The target is a Cro/Cl family transcriptional regulator from Bacillota: MKIMIDDLLKEKDRTRYWLAKEVRITYPNLCNLADRKTASIKFEIMERICTALECTPNELLGWNQRE

The starting binder is a nanobody, numbered sequentially along its chain: DVQLVESGGGLVQPGGSLRLSCAASGFTLSTYRMGWFRQAPGKEREFIGAIIAFSGFEFYAVSEWGRFTISRDNSKNTLYLQMNSLRPEDTAVYYCAAKPPSSRGMYYSFDYWGQGTLVTVSS

Backbone model:
């Protein structure tokens, strides 16, 4: 598994800054998450990110069941 | 005009394999999210899996158990579904679907659909 925030942002032609505003977290906190510098994500934050990126938790976490 | 044309369906014995193709035209395949779905007679359309635009990361429905693999060949603008260890319950019309980057919508919301290709798994 790996956080897929940058890949999903590219697909939607959006920036990390836009996402931080959309999900109501600080830009540094969003960047730490997107840079894979954290070991966890709160369920609330995950839900807001998935809603904003129109994706599933599996897509966000990069879990494709093959690896 | 965006068009998707599935091919490669047919009759196959249980335990067999099939590779479905989806030829895309009117857009660059790698710039859209692409997906595979199927619909058995009398059942709701079922998500099989998708491949994300650009990165090409693949996601699958939990129930497929690793028997199906999605891939794309950007030089041929073609999406593939490799199906292995086929069973009678895999009998369905298989659909290719596309979601452009401008499209908005929740999970499994795809804008363009092919006409489908029939796969029959029978002894």
């Amino acid at each position: 598994m790996k956080i897929m925030i940058d890949d999903l942002l590219k697909e939607k032609d959006r920036t990390r800054y836009w996402l931080a505003k959309e999900v109501r977290i600080t830009y540094p906190n969003l960047c730490n998450l997107a840079d894979r510098k954290t070991a966890s994500i709160k369920f609330e934050i995950m839900e807001r990110i998935c809603t904003a990126l129109e994706c599933t938790p599996n897509e966000l976490l990069g879990w494709n069941q093959r690896e | 005009d965006v068009q998707l044309v599935e091919s490669g369906g047919g009759l196959v014995q249980p335990g067999g394999s099939l590779r479905l193709s989806c030829a895309a035209s009117g857009f660059t395949l790698s710039t859209y999210r692409m997906g595979w779905f199927r619909q058995a007679p009398g059942k709701e359309r079922e998500f099989i899996g998708a491949i994300i635009a650009f990165s090409g990361f693949e996601f699958y429905a939990v129930s497929e158990w690793g028997r199906f693999t999605i891939s794309r060949d950007n030089s041929k603008n073609t999406l593939y579904l490799q199906m292995n260890s086929l069973r009678p319950e895999d009998t369905a019309v298989y659909y290719c679907a596309a979601k452009p980057p401008s499209s908005r919508g929740m999970y499994y919301s795809f804008d363009y659909w092919g006409q489908g290709t029939l796969v029959t798994v029978s002894s």

All structures here, and all verdicts on whether a swap strengthens, weakens or preserves binding, come from computation rather than measurement.

What does S102G do in the binder's CDR3 loop?

Predicted binding is stronger, and the swap is kept. Ser102 has no stable partner, whereas Gly102 forms a backbone-to-backbone hydrogen bond with target Glu11. Binder Ser103 and Gly105 also gain backbone bonds to target Lys12, although Phe54 loses contact with Glu11. Glycine's flexibility probably lets the loop settle against the target.

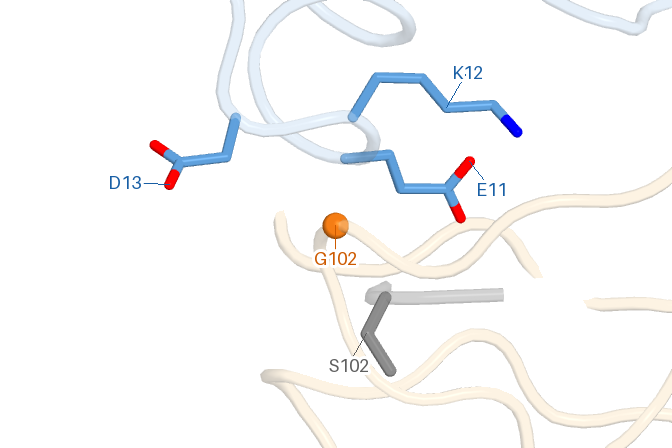
S102G is shown with the old side chain in gray, the new residue in orange, and target Glu11, Lys12 and Asp13 in blue. In every panel, a dashed line is a polar contact in that particular model; the discussion ignores those that don't recur across predictions.

How does I52H fare in CDR2?

Predicted affinity rises, making this the best design so far. Ile52 simply rests against target Glu11, while His52 touches Leu8, Glu11 and Glu59 and hydrogen-bonds to Glu59. A polar ring seems to suit these acidic neighbors better than a hydrocarbon does.

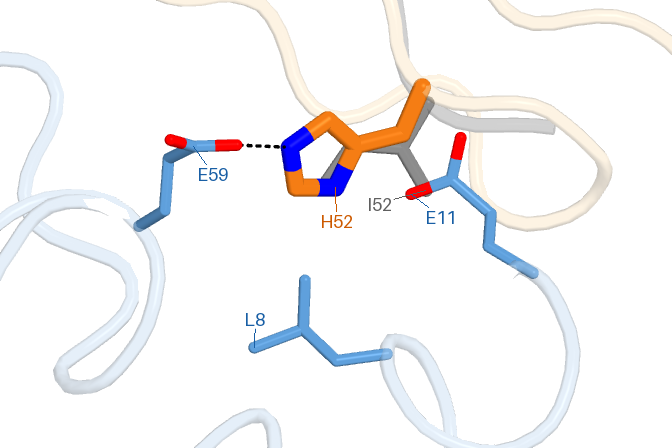
I52H is shown with target Leu8, Glu11 and Glu59.

What comes of M106Y in CDR3?

Predicted binding is essentially unchanged, so the swap is set aside. Met106 lies against target Glu54, and the tyrosine extends that contact to Cys55, but the extra reach brings no clear benefit here.

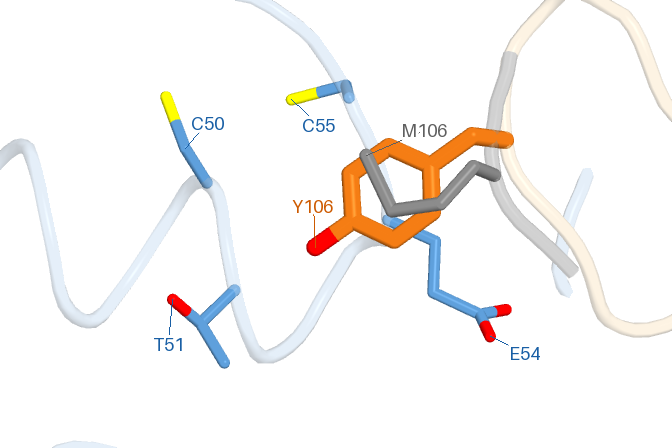
M106Y appears beside target Cys50, Thr51, Glu54 and Cys55.

What happens with S55H in CDR2?

Predicted affinity falls sharply, and serine stays. Ser55 sits against target Asp7, but with histidine the binder cannot be placed reliably on the target. The ring may be too large for this spot, though there are no trustworthy contacts to confirm it.

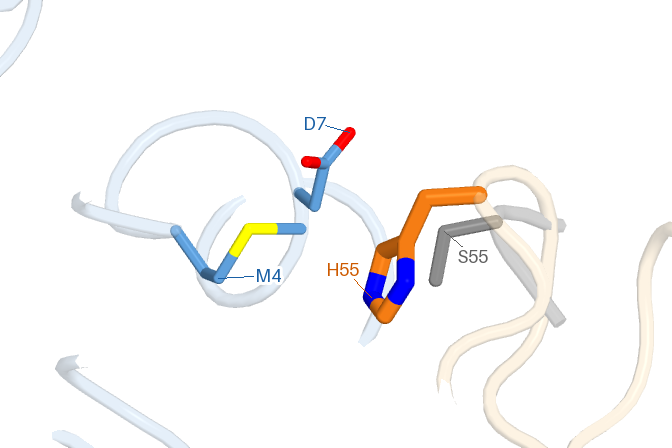
S55H is drawn with target Met4 and Asp7.

What does the reversal G102S do with His52 in place?

Predicted binding is weaker, so glycine remains. The backbone bond from binder position 102 to target Glu11 disappears, as do those from Ser103 and Gly105 to target Lys12. This supports the idea that the glycine helps position its neighbors in CDR3.

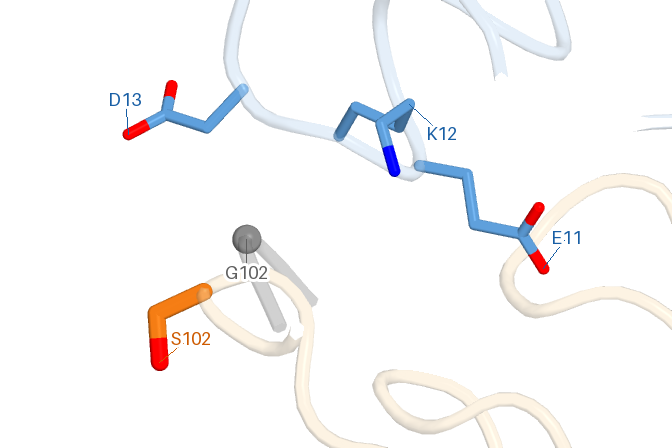
G102S is shown near target Glu11, Lys12 and Asp13.

How does the CDR3 pair S103R+M106Y perform?

Predicted affinity rises, and both swaps enter the best design so far. Arg103 keeps serine's backbone bond to target Lys12, and Tyr106 again reaches Cys55 as well as Glu54. Elsewhere, binder His52 gains a hydrogen bond to target Glu11, and binder Phe59 meets Thr56. Since M106Y alone makes little difference, the arginine probably contributes, either by itself or together with the tyrosine.

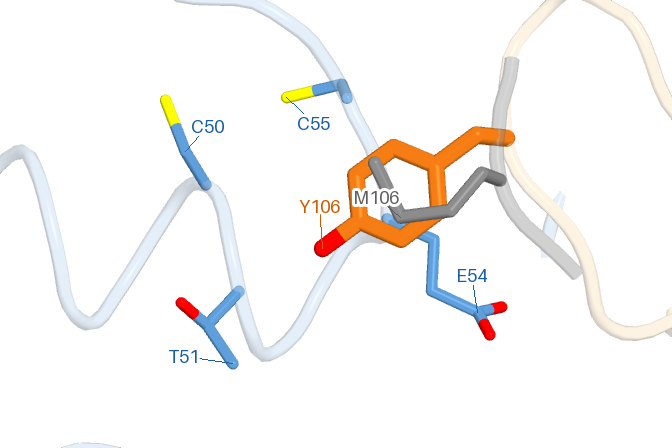
The M106Y swap of this pair appears with target Cys50, Thr51, Glu54 and Cys55.

What is the effect of G105D in CDR3?

Predicted binding is much weaker, and the swap is dropped. Gly105 makes backbone hydrogen bonds to target Lys12 and Glu54, both of which Asp105 only grazes. Binder Arg104 also stops resting against Glu54. An added side chain probably disturbs this close approach, and its negative charge may repel the glutamate.

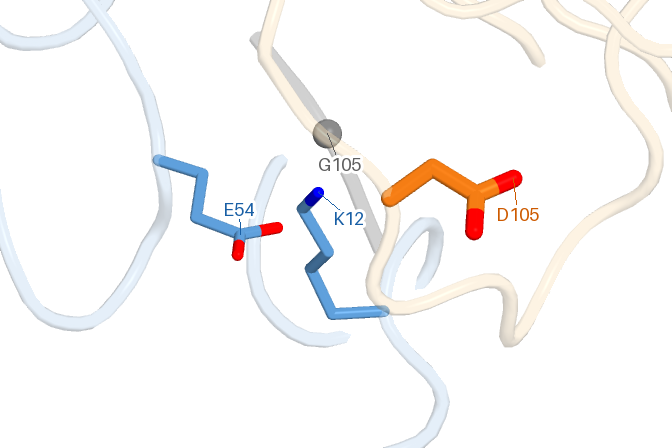
G105D is shown with target Lys12 and Glu54.

And R33A, in CDR1?

Predicted affinity falls steeply, so arginine stays. Arg33 forms salt bridges with target Glu11 and Glu59, whereas the short, uncharged alanine hardly reaches Glu11. Binder Tyr107 picks up a hydrogen bond to Glu11, but that apparently cannot replace a positive charge between the acids.

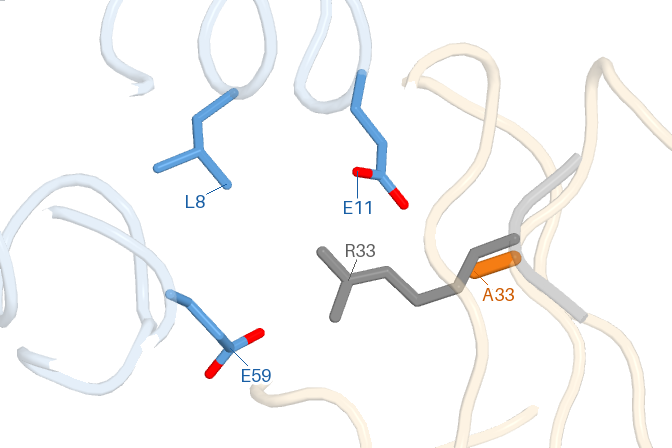
R33A is drawn with target Leu8, Glu11 and Glu59.

What does E58Y+P101K do across CDR2 and CDR3?

The variant has far weaker predicted binding and is discarded. Binder position 58 trades a backbone bond to target Asn64 for one to Arg66. Lys101 lies against target Glu11 and Asp13, where proline only skims Lys10 and Glu11. Meanwhile, binder His52 loses its hydrogen bond to Glu59, and Phe57 its contact there. The new contacts may come at the expense of better ones, but neither swap can be singled out.

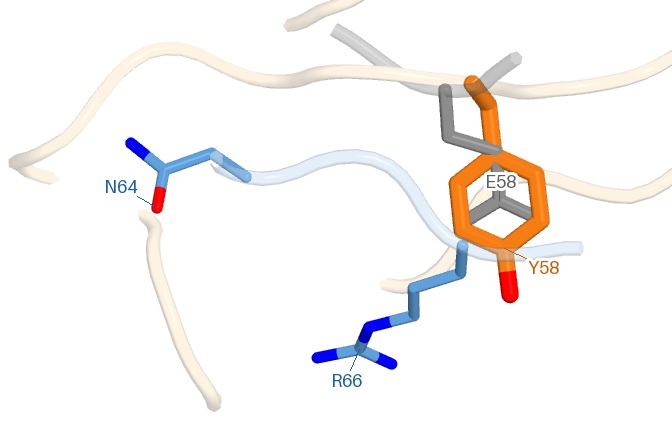
E58Y appears with target Asn64 and Arg66.

How about R33N+R104K, in CDR1 and CDR3?

Predicted affinity falls a long way, and both arginines are retained. No dependable arrangement of the complex emerges. Neutral asparagine cannot reproduce Arg33's salt bridges to target Glu11 and Glu59, which fits the alanine result. Lysine keeps the charge that Arg104 pairs with target Glu54, but its share of the loss is unknown.

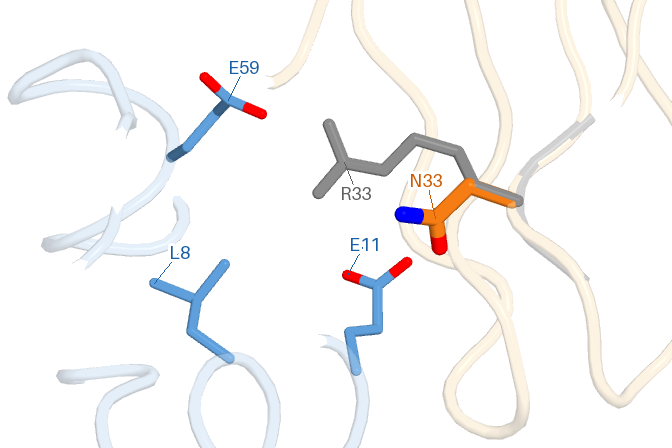
R33N is shown with target Leu8, Glu11 and Glu59, the variant overlaid on the earlier design's pose.

What does G102S do alongside Arg103 and Tyr106?

Predicted binding is much weaker, and Gly102 stays. This time serine keeps the backbone bond to target Glu11, and binder Arg103 even gains a salt bridge to Asp13. However, binder His52 loses its hydrogen bond to Glu11, while Phe59 and Arg104 no longer lie against target Thr56 and Glu54, respectively. Glycine's value therefore seems to involve the fit of the whole loop.

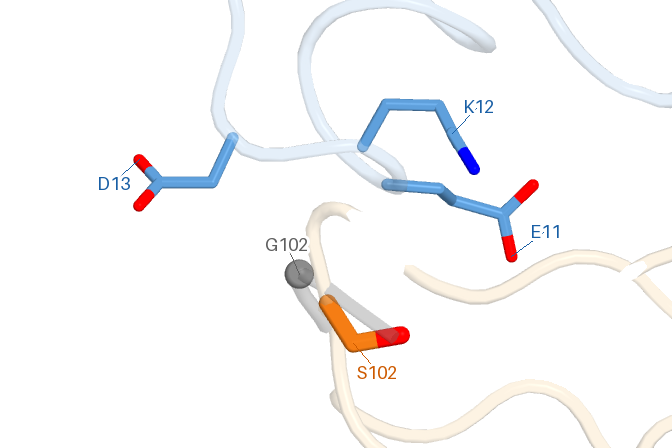
G102S is drawn in this background with target Glu11, Lys12 and Asp13.

What follows from Y107E in CDR3?

A large fall in predicted affinity rules it out. Tyr107 rests on target Thr56, whereas Glu107 puts a negative charge near target Glu59. Repulsion and the loss of aromatic packing are both plausible causes.

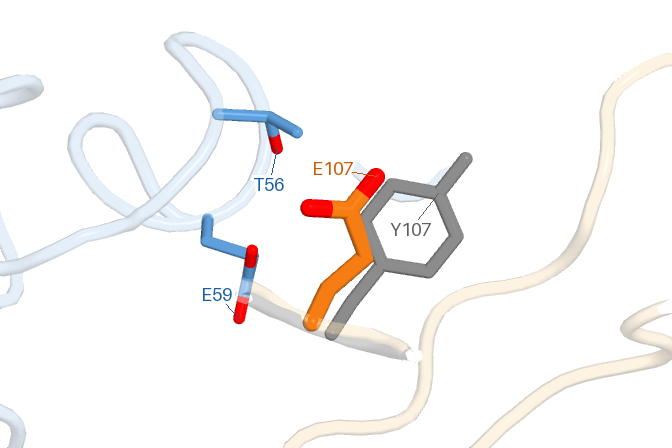
Y107E is shown with target Thr56 and Glu59.

How does S55N+Y106M, in CDR2 and CDR3, turn out?

Predicted binding is far weaker, and neither swap is kept. Ser55 had touched target Asp7, and Tyr106 Glu54 and Cys55, but the variant's placement is too uncertain to read. The similar result with S55H suggests limited room at position 55, although the return to methionine may also matter.

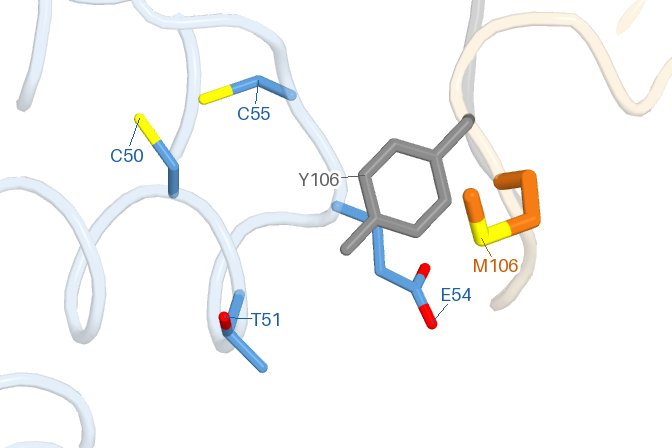
Y106M appears with target Cys50, Thr51, Glu54 and Cys55.

What about F57S+Y106R in the same two loops?

Predicted affinity falls markedly, so both rings stay. Phe57 spreads over target Met4, Glu59, Gly62, Trp63 and Asn64, while serine only brushes Met4 and Asp7. Arg106 scarcely meets target Glu54 and gives up Cys55. Lost packing is the likely cause, though its division between the sites is unclear.

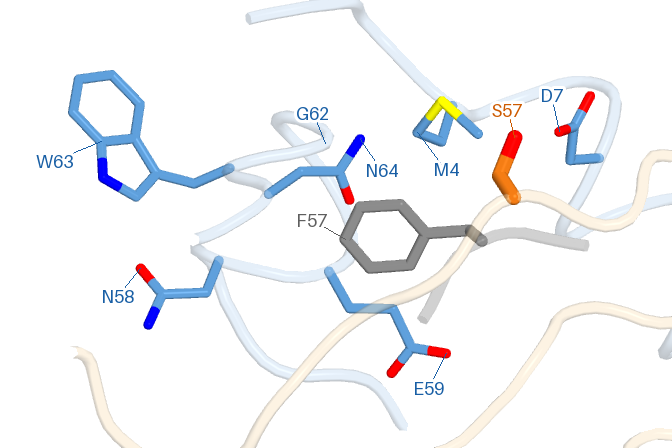
F57S is drawn with target Met4, Asp7, Asn58, Glu59, Gly62, Trp63 and Asn64.

What does F57H do on its own?

It makes predicted binding much weaker and is rejected. His57 still touches target Met4 and adds a hydrogen bond to Asp7, but it leaves the rest of phenylalanine's patch. Binder His52 also loses its hold on Glu59. This site appears to favor a larger, more hydrophobic ring.

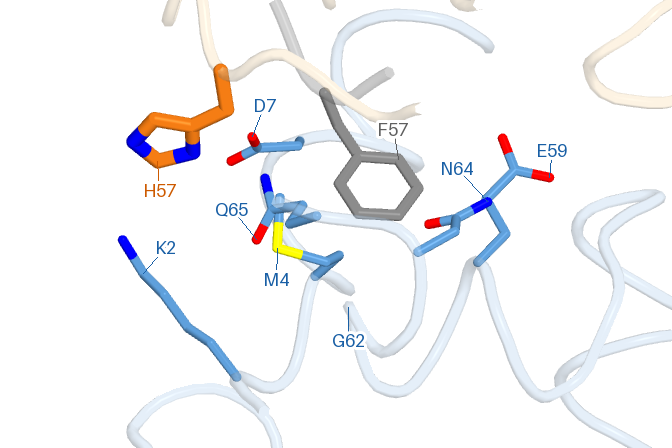
F57H is shown with target Lys2, Met4, Asp7, Glu59, Gly62, Asn64 and Gln65.

How does Y106H fare in CDR3?

Predicted affinity falls, and tyrosine is retained. Tyr106 covers target Glu54 and Cys55, while histidine makes only glancing contact with Glu54. The His52 bond to target Glu11 and the Phe59 contact with target Thr56 also vanish. The smaller ring probably cannot span the same surface.

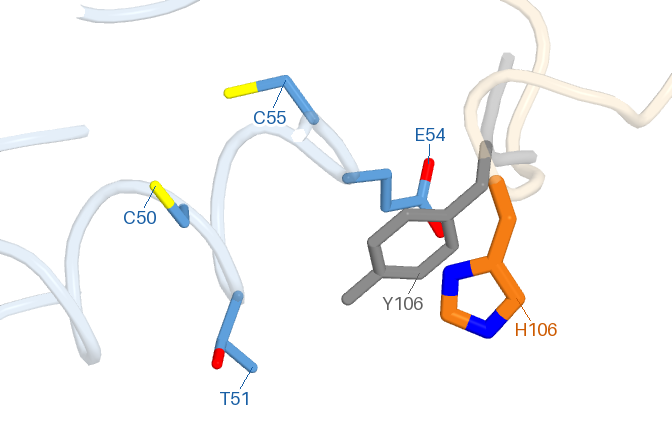
Y106H appears beside target Cys50, Thr51, Glu54 and Cys55.

What happens with A53I in CDR2?

Predicted binding is much weaker, so alanine stays. Ala53 nestles against target Glu11 and hydrogen-bonds to it through the backbone. The variant yields no reliable complex, so crowding by the branched isoleucine is only a reasonable guess.

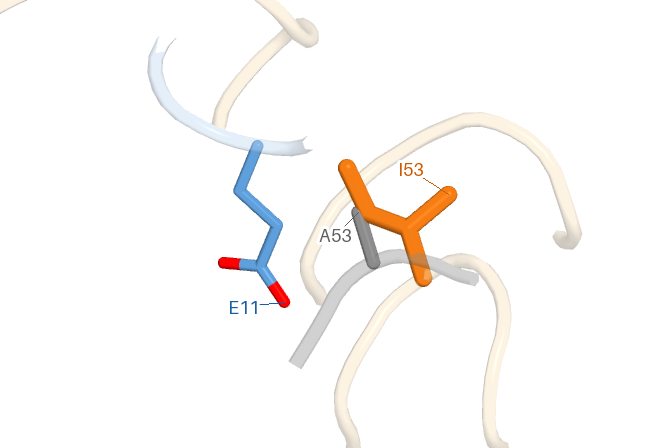
A53I is drawn with target Glu11.

What does G105S+Y107E do in CDR3?

Predicted affinity falls heavily, and the pair is dropped. Ser105 lacks glycine's backbone bonds to target Lys12 and Glu54, and Glu107 lacks tyrosine's contact with Thr56. Both merely skim Glu54. Each position has already proved sensitive alone, so either swap or both could be responsible.

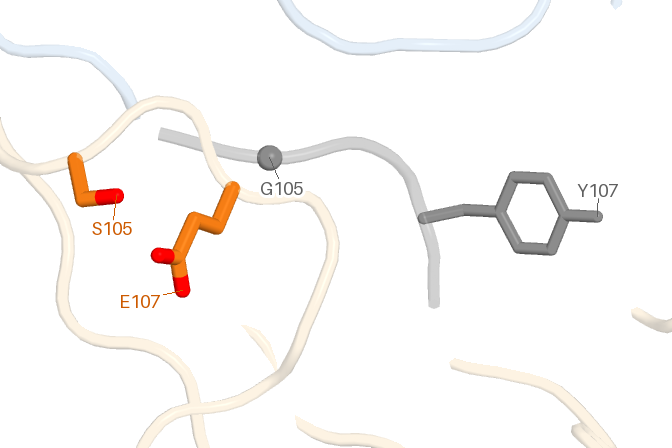
G105S+Y107E is shown with the old binder overlaid on the new pose and no target residue near enough to draw.

Which design comes out best overall?

It carries I52H+S102G+S103R+M106Y, with a confidently modelled interface and far stronger predicted binding than the starting nanobody.

Its sequence is: DVQLVESGGGLVQPGGSLRLSCAASGFTLSTYRMGWFRQAPGKEREFIGAIHAFSGFEFYAVSEWGRFTISRDNSKNTLYLQMNSLRPEDTAVYYCAAKPPGRRGYYYSFDYWGQGTLVTVSS

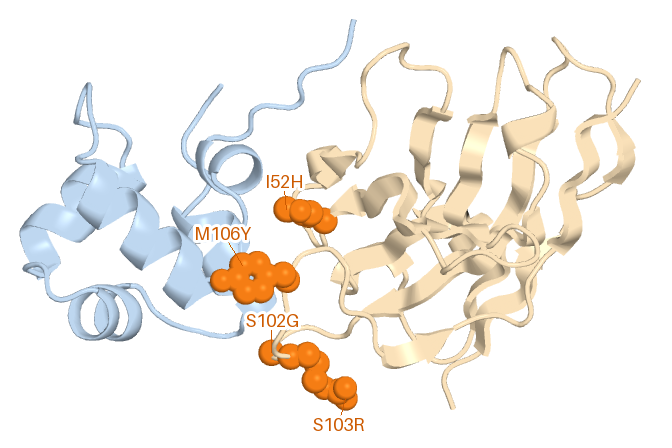
The whole final complex shows the target in pale blue and the binder in pale orange, with side chains that differ from the start as orange spheres.

What does this target want from a binder?

The predictions favor positive charge and hydrogen bonding around target Glu11 and Glu59, supplied by binder Arg33 and His52. In CDR2, they also favor small residues at 53 and 55 and a hydrophobic ring at 57 that reaches from target Met4 to Asn64.

In CDR3, they favor glycines at 102 and 105, which appear to let the backbone bond to target Glu11, Lys12 and Glu54. Binder Arg104 pairs with Glu54, Tyr107 covers target Thr56, and Arg103 and Tyr106 are favored as a combination.

The changes to avoid are acids at binder positions 105 and 107, extra bulk at 53, 55 or the two glycines, removal of the charge at 33, and smaller side chains at 57 or 106. New contacts are no guarantee of stronger predicted binding when they displace those already in place.